Substitutions in a minibinder against a DUF3870 domain-containing protein

The target is a DUF3870 domain-containing protein from Brevibacillus.

Target sequence: MGNHTILTAGFAQIPKGTTLYEVSPIVGCVLIIDKEHDVICDASFTFVMEKTNEFLASLLLGKSVAQGMKEITPVVSERFLGPGQGAVLQAIRAAVDRYLESKT

Starting binder sequence: SEDDKPPAGFRSAEEFADAVDAGEPRALRAVVRSAREFAARHGEFRPAVRKVSPAIIIFVVRSTVQWAKRNGADLSAGEYMRAALTLLSSPQ

Co-folded model of the target and the binder:
Amino acid sequence: MGNHTILTAGFAQIPKGTTLYEVSPIVGCVLIIDKEHDVICDASFTFVMEKTNEFLASLLLGKSVAQGMKEITPVVSERFLGPGQGAVLQAIRAAVDRYLESKT
Amino acid sequence: SEDDKPPAGFRSAEEFADAVDAGEPRALRAVVRSAREFAARHGEFRPAVRKVSPAIIIFVVRSTVQWAKRNGADLSAGEYMRAALTLLSSPQ
């Protein structure tokens, strides 16, 4: 285990009936978190388009997870518009919840 | 034990991890095969492995490899699979 980071992941189903679902029914999220400060240091997603993955990561870098999704939900909701938004938020939430439970 | 053996075609866990990190096609195919074999030996992982595509399996295993290498961890193939497949389980 690294000195100050931890790896966590979460997954969510893309809504049926969307074109995105037909390409990939599940979106995955990996976060690297600084456990001393509860801050996201790196993020990765399973979208086919790497620019999408890079954009989502840019929204999360530097955000605190100490209060769950409080810093994350606003930026994703306001800046990642489209049919996959809910699934992205669910995948991130699953990763964050796993991290926070590992601290207790 | 079977969990400590490197995947077929690789001489060591380190060689396997380096090839996975590099994204070598033969290593990525071995990831999928090894994850399924690992789940067959450790039934608690079968539901997670069954419900996801090979691409998702590769994503979590490769992410685990890259994180472990960054931190200087010396993991066996089975330890990589256990750590990675644990990430596929629902946190709640």
């Amino acid at each position: 285990m690294g000195n100050h980071t931890i790896l966590t992941a979460g997954f969510a189903q893309i809504p049926k009936g969307t074109t995105l679902y037909e390409v990939s029914p599940i979106v995955g999220c990996v976060l690297i978190i600084d456990k001393e400060h509860d801050v996201i240091c790196d993020a990765s997603f399973t979208f086919v388009m790497e620019k999408t993955n890079e954009f989502l990561a840019s929204l999360l870098l530097g955000k605190s997870v100490a209060q769950g999704m409080k810093e994350i939900t606003p930026v994703v909701s306001e800046r990642f518009l489209g049919p996959g938004q809910g699934a992205v938020l669910q995948a991130i939430r699953a990763a964050v919840d796993r991290y926070l439970e590992s601290k207790t | 034990s079977e969990d400590d053996k490197p995947p077929a075609g690789f001489r060591s866990a380190e060689e396997f991890a380096d090839a996975v990190d590099a994204g070598e096609p033969r290593a990525l195919r071995a990831v999928v095969r090894s994850a399924r074999e690992f789940a067959a030996r450790h039934g608690e992982f079968r539901p997670a492995v069954r419900k996801v595509s090979p691409a998702i399996i590769i994503f979590v295993v490769r992410s685990t490899v890259q994180w472990a290498k960054r931190n200087g961890a010396d993991l066996s193939a089975g330890e990589y699979m256990r750590a990675a497949l644990t990430l596929l389980s629902s946190p709640q």

All structures and binding outcomes here are computed, and none has been tested by experiment.

Q: Binder P91, in a loop, rests against target R98. Should P to D at position 91 be avoided?

A: Not necessarily; predicted binding is about the same. Aspartate makes no lasting target contact, which suggests the proline's contact matters little. The starting design remains the baseline.

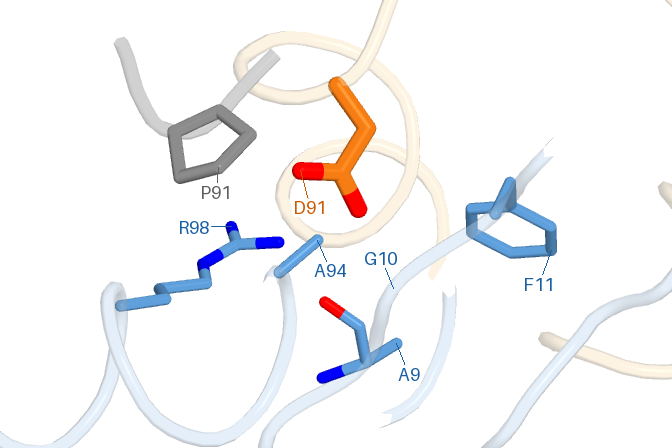
P to D at position 91 near target F11, A94 and R98, with the old binder overlaid on the new pose (old side chain gray, new orange, target blue). Only one of the repeated predictions is pictured each time, with dashes for its possible hydrogen bonds; the text counts only contacts that most of the models share.

Q: Binder F59, in helix 4, covers target G28, C29, V30, S44, F45 and T46. How does F to Q at position 59 compare with the baseline?

A: It falls short in predicted affinity and is set aside. The binder cannot be placed reliably, but a polar amide is probably a poor replacement for a nonpolar ring lying across these strands.

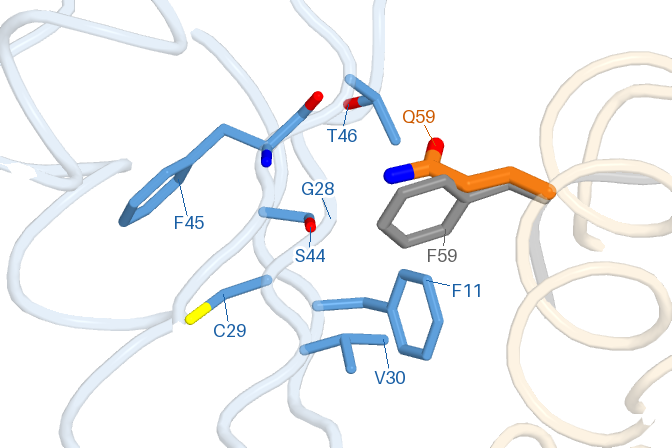
F to Q at position 59, overlaid on the earlier pose, near target G28, V30, S44 and T46.

Q: Binder loop residue V52 has no consistent contact, and I56 in helix 4 touches target F11. With V to F at position 52 and I to M at position 56, would binding remain the same?

A: No, it is predicted to increase greatly, and this design becomes the baseline. Binder F52 meets target F11 and I26, while M56 reaches both of those plus target G28 and T46. Binder T64 also picks up target L7. The larger ring and longer, flexible methionine probably bury more nonpolar surface, though their contributions cannot be separated.

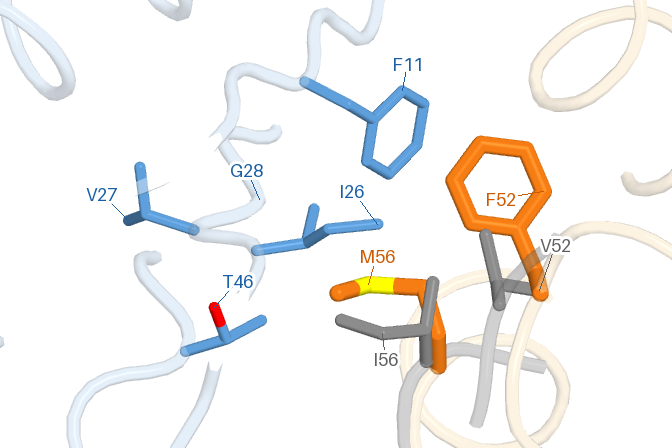
V to F at position 52 and I to M at position 56, near target F11, I26, G28 and T46.

Q: Binder F59 now lies against target V30, S44, F45 and T46. Should I expect F to W at position 59 to leave binding intact, or change it?

A: Change it, much for the worse in the prediction, so phenylalanine stays. Tryptophan keeps those contacts and adds target F11, G28 and C29, but binder M56 loses target G28. The bigger ring may crowd its neighbor: touching more residues need not mean fitting better.

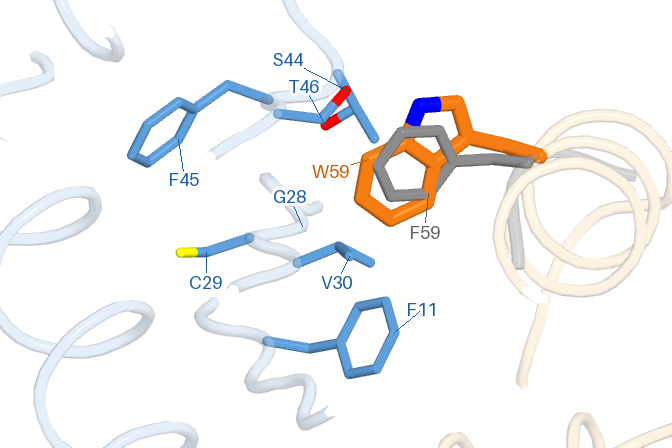
F to W at position 59, near target F11, G28, V30 and T46.

Q: Binder N71 in helix 4 hydrogen-bonds to target T5. Binder L87 in helix 5 touches target L7, T8, A9 and R98, and its backbone bonds to that arginine. Should N to L at position 71 with L to Y at position 87 be avoided?

A: Yes, predicted binding drops sharply, and neither is kept. No dependable arrangement emerges. Leucine's side chain cannot hydrogen-bond and tyrosine may be too bulky, so either could be responsible.

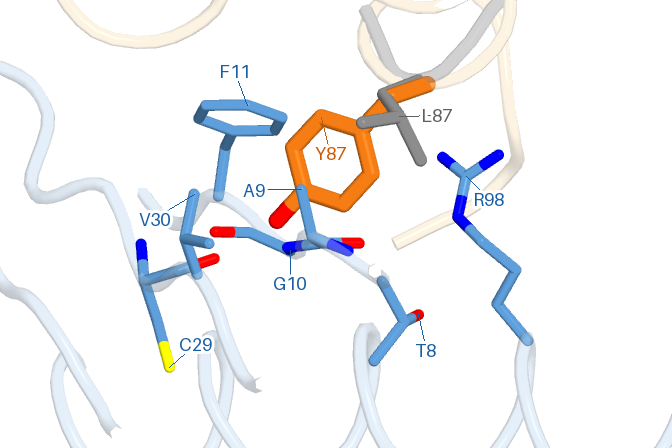
L to Y at position 87, overlaid on the earlier pose, near target T8, A9, F11 and R98.

Q: Binder N71 bonds to target T5, and the backbone of binder T86, in helix 5, bonds to target R98. How does N to L at position 71 with T to D at position 86 compare with the baseline?

A: It falls short in modeled affinity and is dropped. Binder L71 touches target M1 and G2 instead of bonding to T5, while D86 keeps the backbone bond. Binder W67 gains target I6, and binder T64 loses target L7. The missing hydrogen bond may matter, but neither substitution is tested alone.

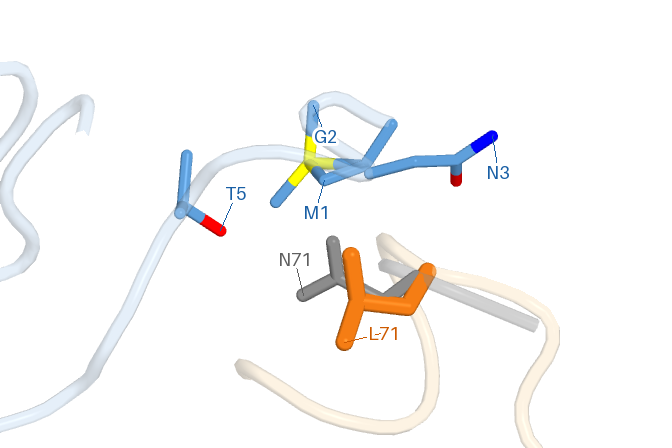
N to L at position 71, near target M1, G2, N3 and T5.

Q: Binder R70 in helix 4 forms a salt bridge with target D42, and binder T86 has its backbone bond to target R98. If R to Y at position 70 and T to H at position 86 were the only differences, would binding remain the same?

A: No, it is predicted to decrease, so the baseline stands. Tyrosine finds no stable partner, while histidine preserves the backbone bond. Losing the charge pair is a plausible cause, although histidine may contribute.

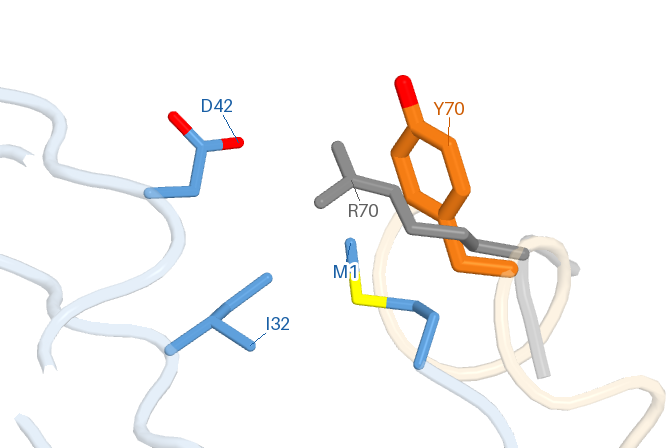
R to Y at position 70, near target M1, I32 and D42.

Q: Binder G9 sits in a loop without any persistent target contact. Should I expect G to D at position 9 to leave binding intact, or change it?

A: Leave it essentially intact, according to the prediction. Aspartate does not engage the target either, which likely explains the result. It is not carried forward.

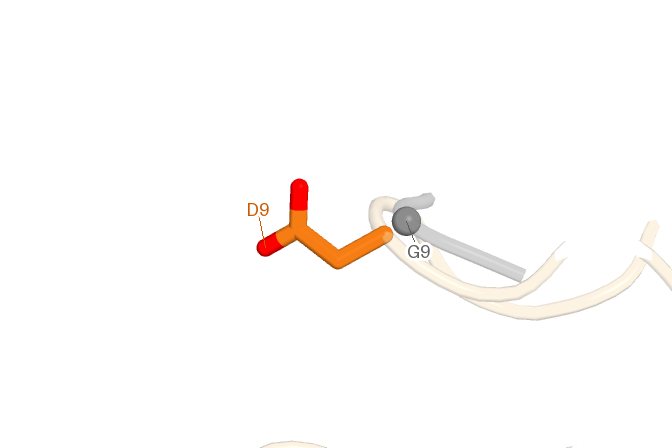
G to D at position 9, with no target residue near enough to draw.

Q: In binder helix 4, S63 touches target V30, while W67 lies against target L7 and I32 and hydrogen-bonds to target T5. Should S to W at position 63 with W to K at position 67 be avoided?

A: Yes, computed binding drops steeply, and both are discarded. The binder's placement is uncertain. Tryptophan may not fit the serine's space, and lysine would bring a charge to a nonpolar patch, but the two effects cannot be told apart.

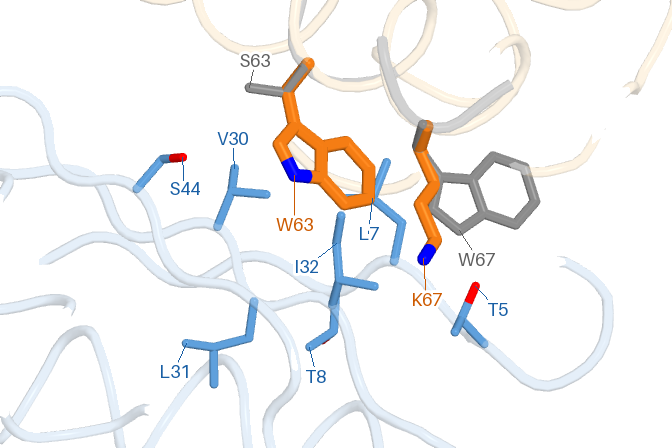
S to W at position 63 and W to K at position 67, overlaid on the earlier pose, near target T5, L7, V30 and I32.

Q: Binder F59 rests on target V30, S44, F45 and T46. How does F to L at position 59 compare with the baseline?

A: It falls far short in predicted affinity and is not kept. Its contacts cannot be assigned with confidence. Leucine is nonpolar too, so the site seems to need the ring's size or flat shape as well.

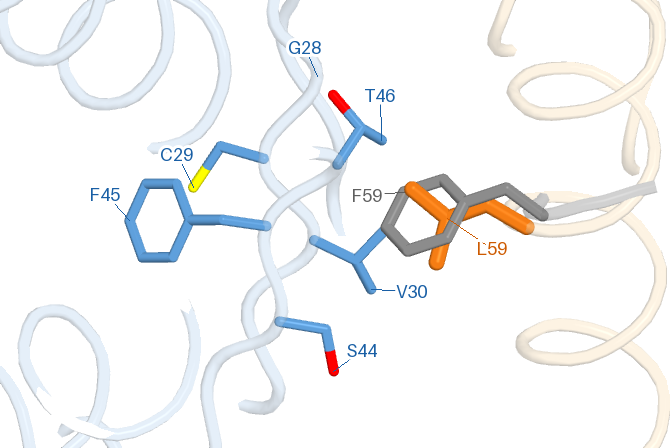
F to L at position 59, near target V30, S44, F45 and T46.

Q: Binder F52 and M56 share target F11 and I26, and M56 also reaches target G28 and T46. With only F to M at position 52 and M to T at position 56, would binding remain the same?

A: No, it is expected to decrease greatly, and the baseline holds. The modeled complex is unreliable. Removing the ring while shortening its partner to a polar, branched residue probably uncovers this patch, though either change could dominate.

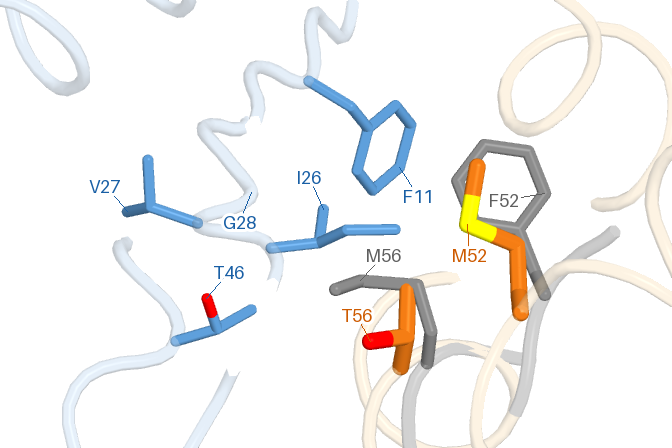
F to M at position 52 and M to T at position 56, near target F11, I26, G28 and T46.

Q: Binder W67 covers target L7 and I32 and bonds to target T5. Should I expect W to M at position 67 to leave binding intact, or change it?

A: Change it, with a large predicted loss, so tryptophan stays. No clear binding geometry results. Methionine has neither the broad ring nor its hydrogen-bond donor, and both may be important.

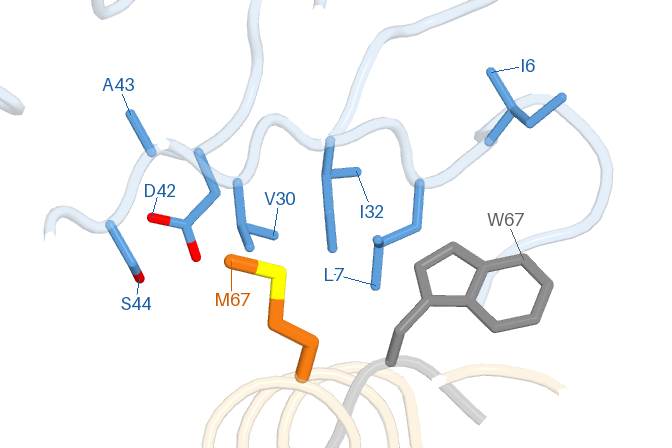
W to M at position 67, near target L7, V30 and I32.

Q: Binder R70 pairs with target D42, and binder L87 touches target L7, T8, A9 and R98, bonding to the last through its backbone. Should R to H at position 70 with L to P at position 87 be avoided?

A: Yes, predicted binding drops heavily, and neither is retained. The new contacts are uncertain. Proline may distort helix 5, and the shorter, mostly neutral histidine is unlikely to keep the salt bridge; either could account for the loss.

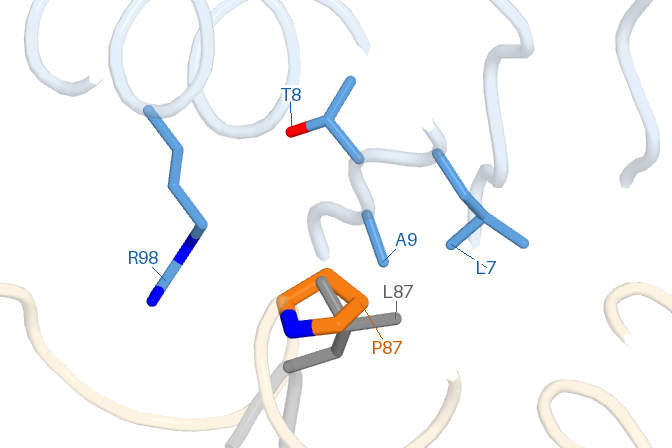
L to P at position 87, near target L7, T8, A9 and R98.

Q: Binder L88, in helix 5, leans on target F11. How does L to Y at position 88 compare with the baseline?

A: It falls far short in computed affinity, so leucine stays. The binder has no trustworthy placement. Several binder side chains already gather around target F11, perhaps leaving no room for a larger ring with a polar tip.

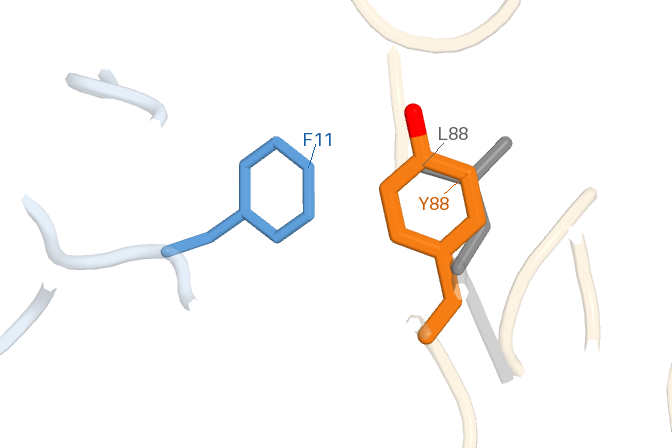
L to Y at position 88, near target F11.

Q: Binder N71 hydrogen-bonds to target T5. If N to E at position 71 were the only difference from the baseline, would binding remain the same?

A: No, it is predicted to increase greatly, making this the new baseline. Binder E71 keeps the bond to target T5, nestles against it, and adds hydrogen bonds to the backbone of target N3 and H4. Its own backbone bonds to that of target G2, and binder R70 gains contact with target I32. The longer side chain, whose carboxylate readily accepts hydrogen bonds, probably anchors the target's N-terminal loop.

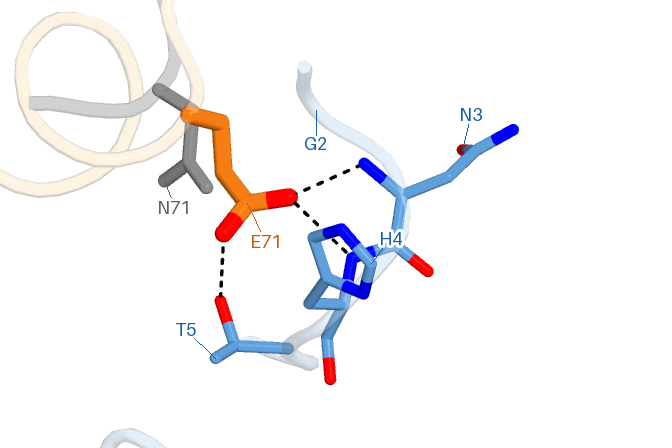
N to E at position 71, near target G2, N3, H4 and T5.

Q: Binder F59 still spans target V30, S44, F45 and T46. Should I expect F to I at position 59 to leave binding intact, or change it?

A: Change it, much for the worse in the model, and it is rejected. Isoleucine reaches only target T46, and binder T86 loses its backbone bond to target R98. The short, branched side chain appears unable to bridge the strands.

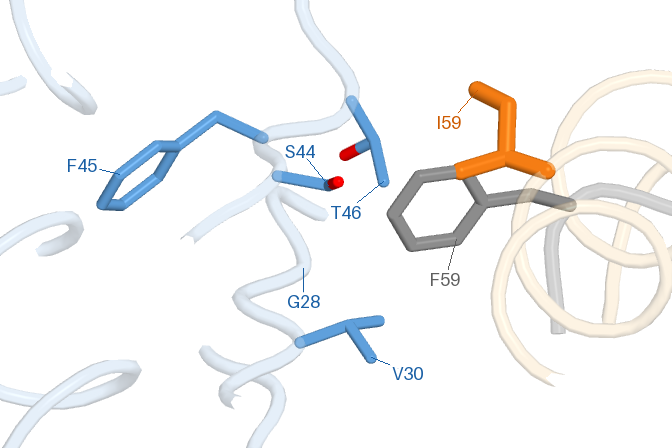
F to I at position 59, near target V30, S44, F45 and T46.

Q: Neither binder A83, in helix 5, nor S90, in the following loop, contacts the target consistently. Should A to I at position 83 with S to P at position 90 be avoided?

A: No, the pair boosts predicted binding and joins the baseline. Binder I83 only grazes target L7, and P90 just brushes target R98. Such faint contacts do not explain the gain, and neither substitution can be credited alone.

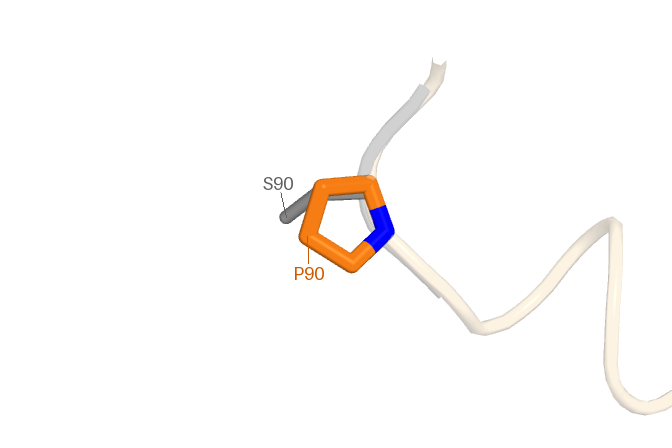
S to P at position 90, with no target residue near enough to draw.

Q: With binder F59 against target V30, S44, F45 and T46, how does F to M at position 59 compare with this baseline?

A: It falls short in predicted affinity and is not adopted. Methionine keeps target V30 and T46 but misses S44 and F45, and binder M56 loses target G28. A thin, flexible chain probably covers this surface less well than a ring.

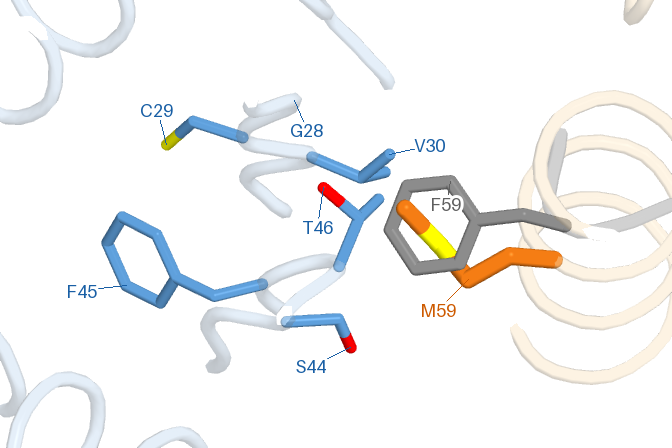
F to M at position 59, near target G28, V30, S44 and T46.

The best design overall, predicted to bind far better than the start, carries V to F at position 52, I to M at position 56, N to E at position 71, A to I at position 83 and S to P at position 90. Its interface is modeled with confidence.

Final binder sequence: SEDDKPPAGFRSAEEFADAVDAGEPRALRAVVRSAREFAARHGEFRPAVRKFSPAMIIFVVRSTVQWAKREGADLSAGEYMRIALTLLSPPQ

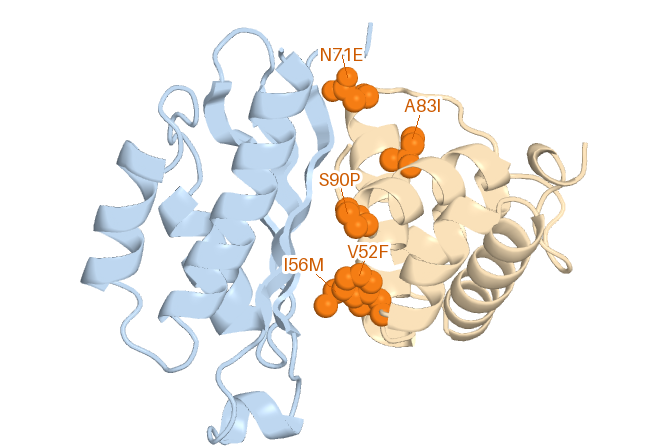
The whole final complex, with the target pale blue, the binder pale orange and side chains that differ from the start as orange spheres.

The predictions favor a binder that covers the target's strands with closely fitted nonpolar side chains. Binder F52, M56, V60 and L88 surround target F11, with F52 and M56 extending to target I26. Position 59 favors phenylalanine over glutamine, tryptophan, leucine, isoleucine and methionine. Position 67 favors tryptophan, which covers target L7 and I32 and bonds to target T5, while binder L87 lies along target L7, T8 and A9.

Around this core, the predictions favor glutamate at position 71 to hydrogen-bond with the target's N-terminus, and the pairing of binder I83 and P90. The backbone of binder T86, L87 and S89 holds target R98. Avoid replacing the rings at positions 59 and 67 or putting tyrosine at position 88. On evidence from paired substitutions only, also be wary of smaller residues at 52 and 56, bulk at 63, losing arginine at 70, leucine at 71, and tyrosine or proline at 87.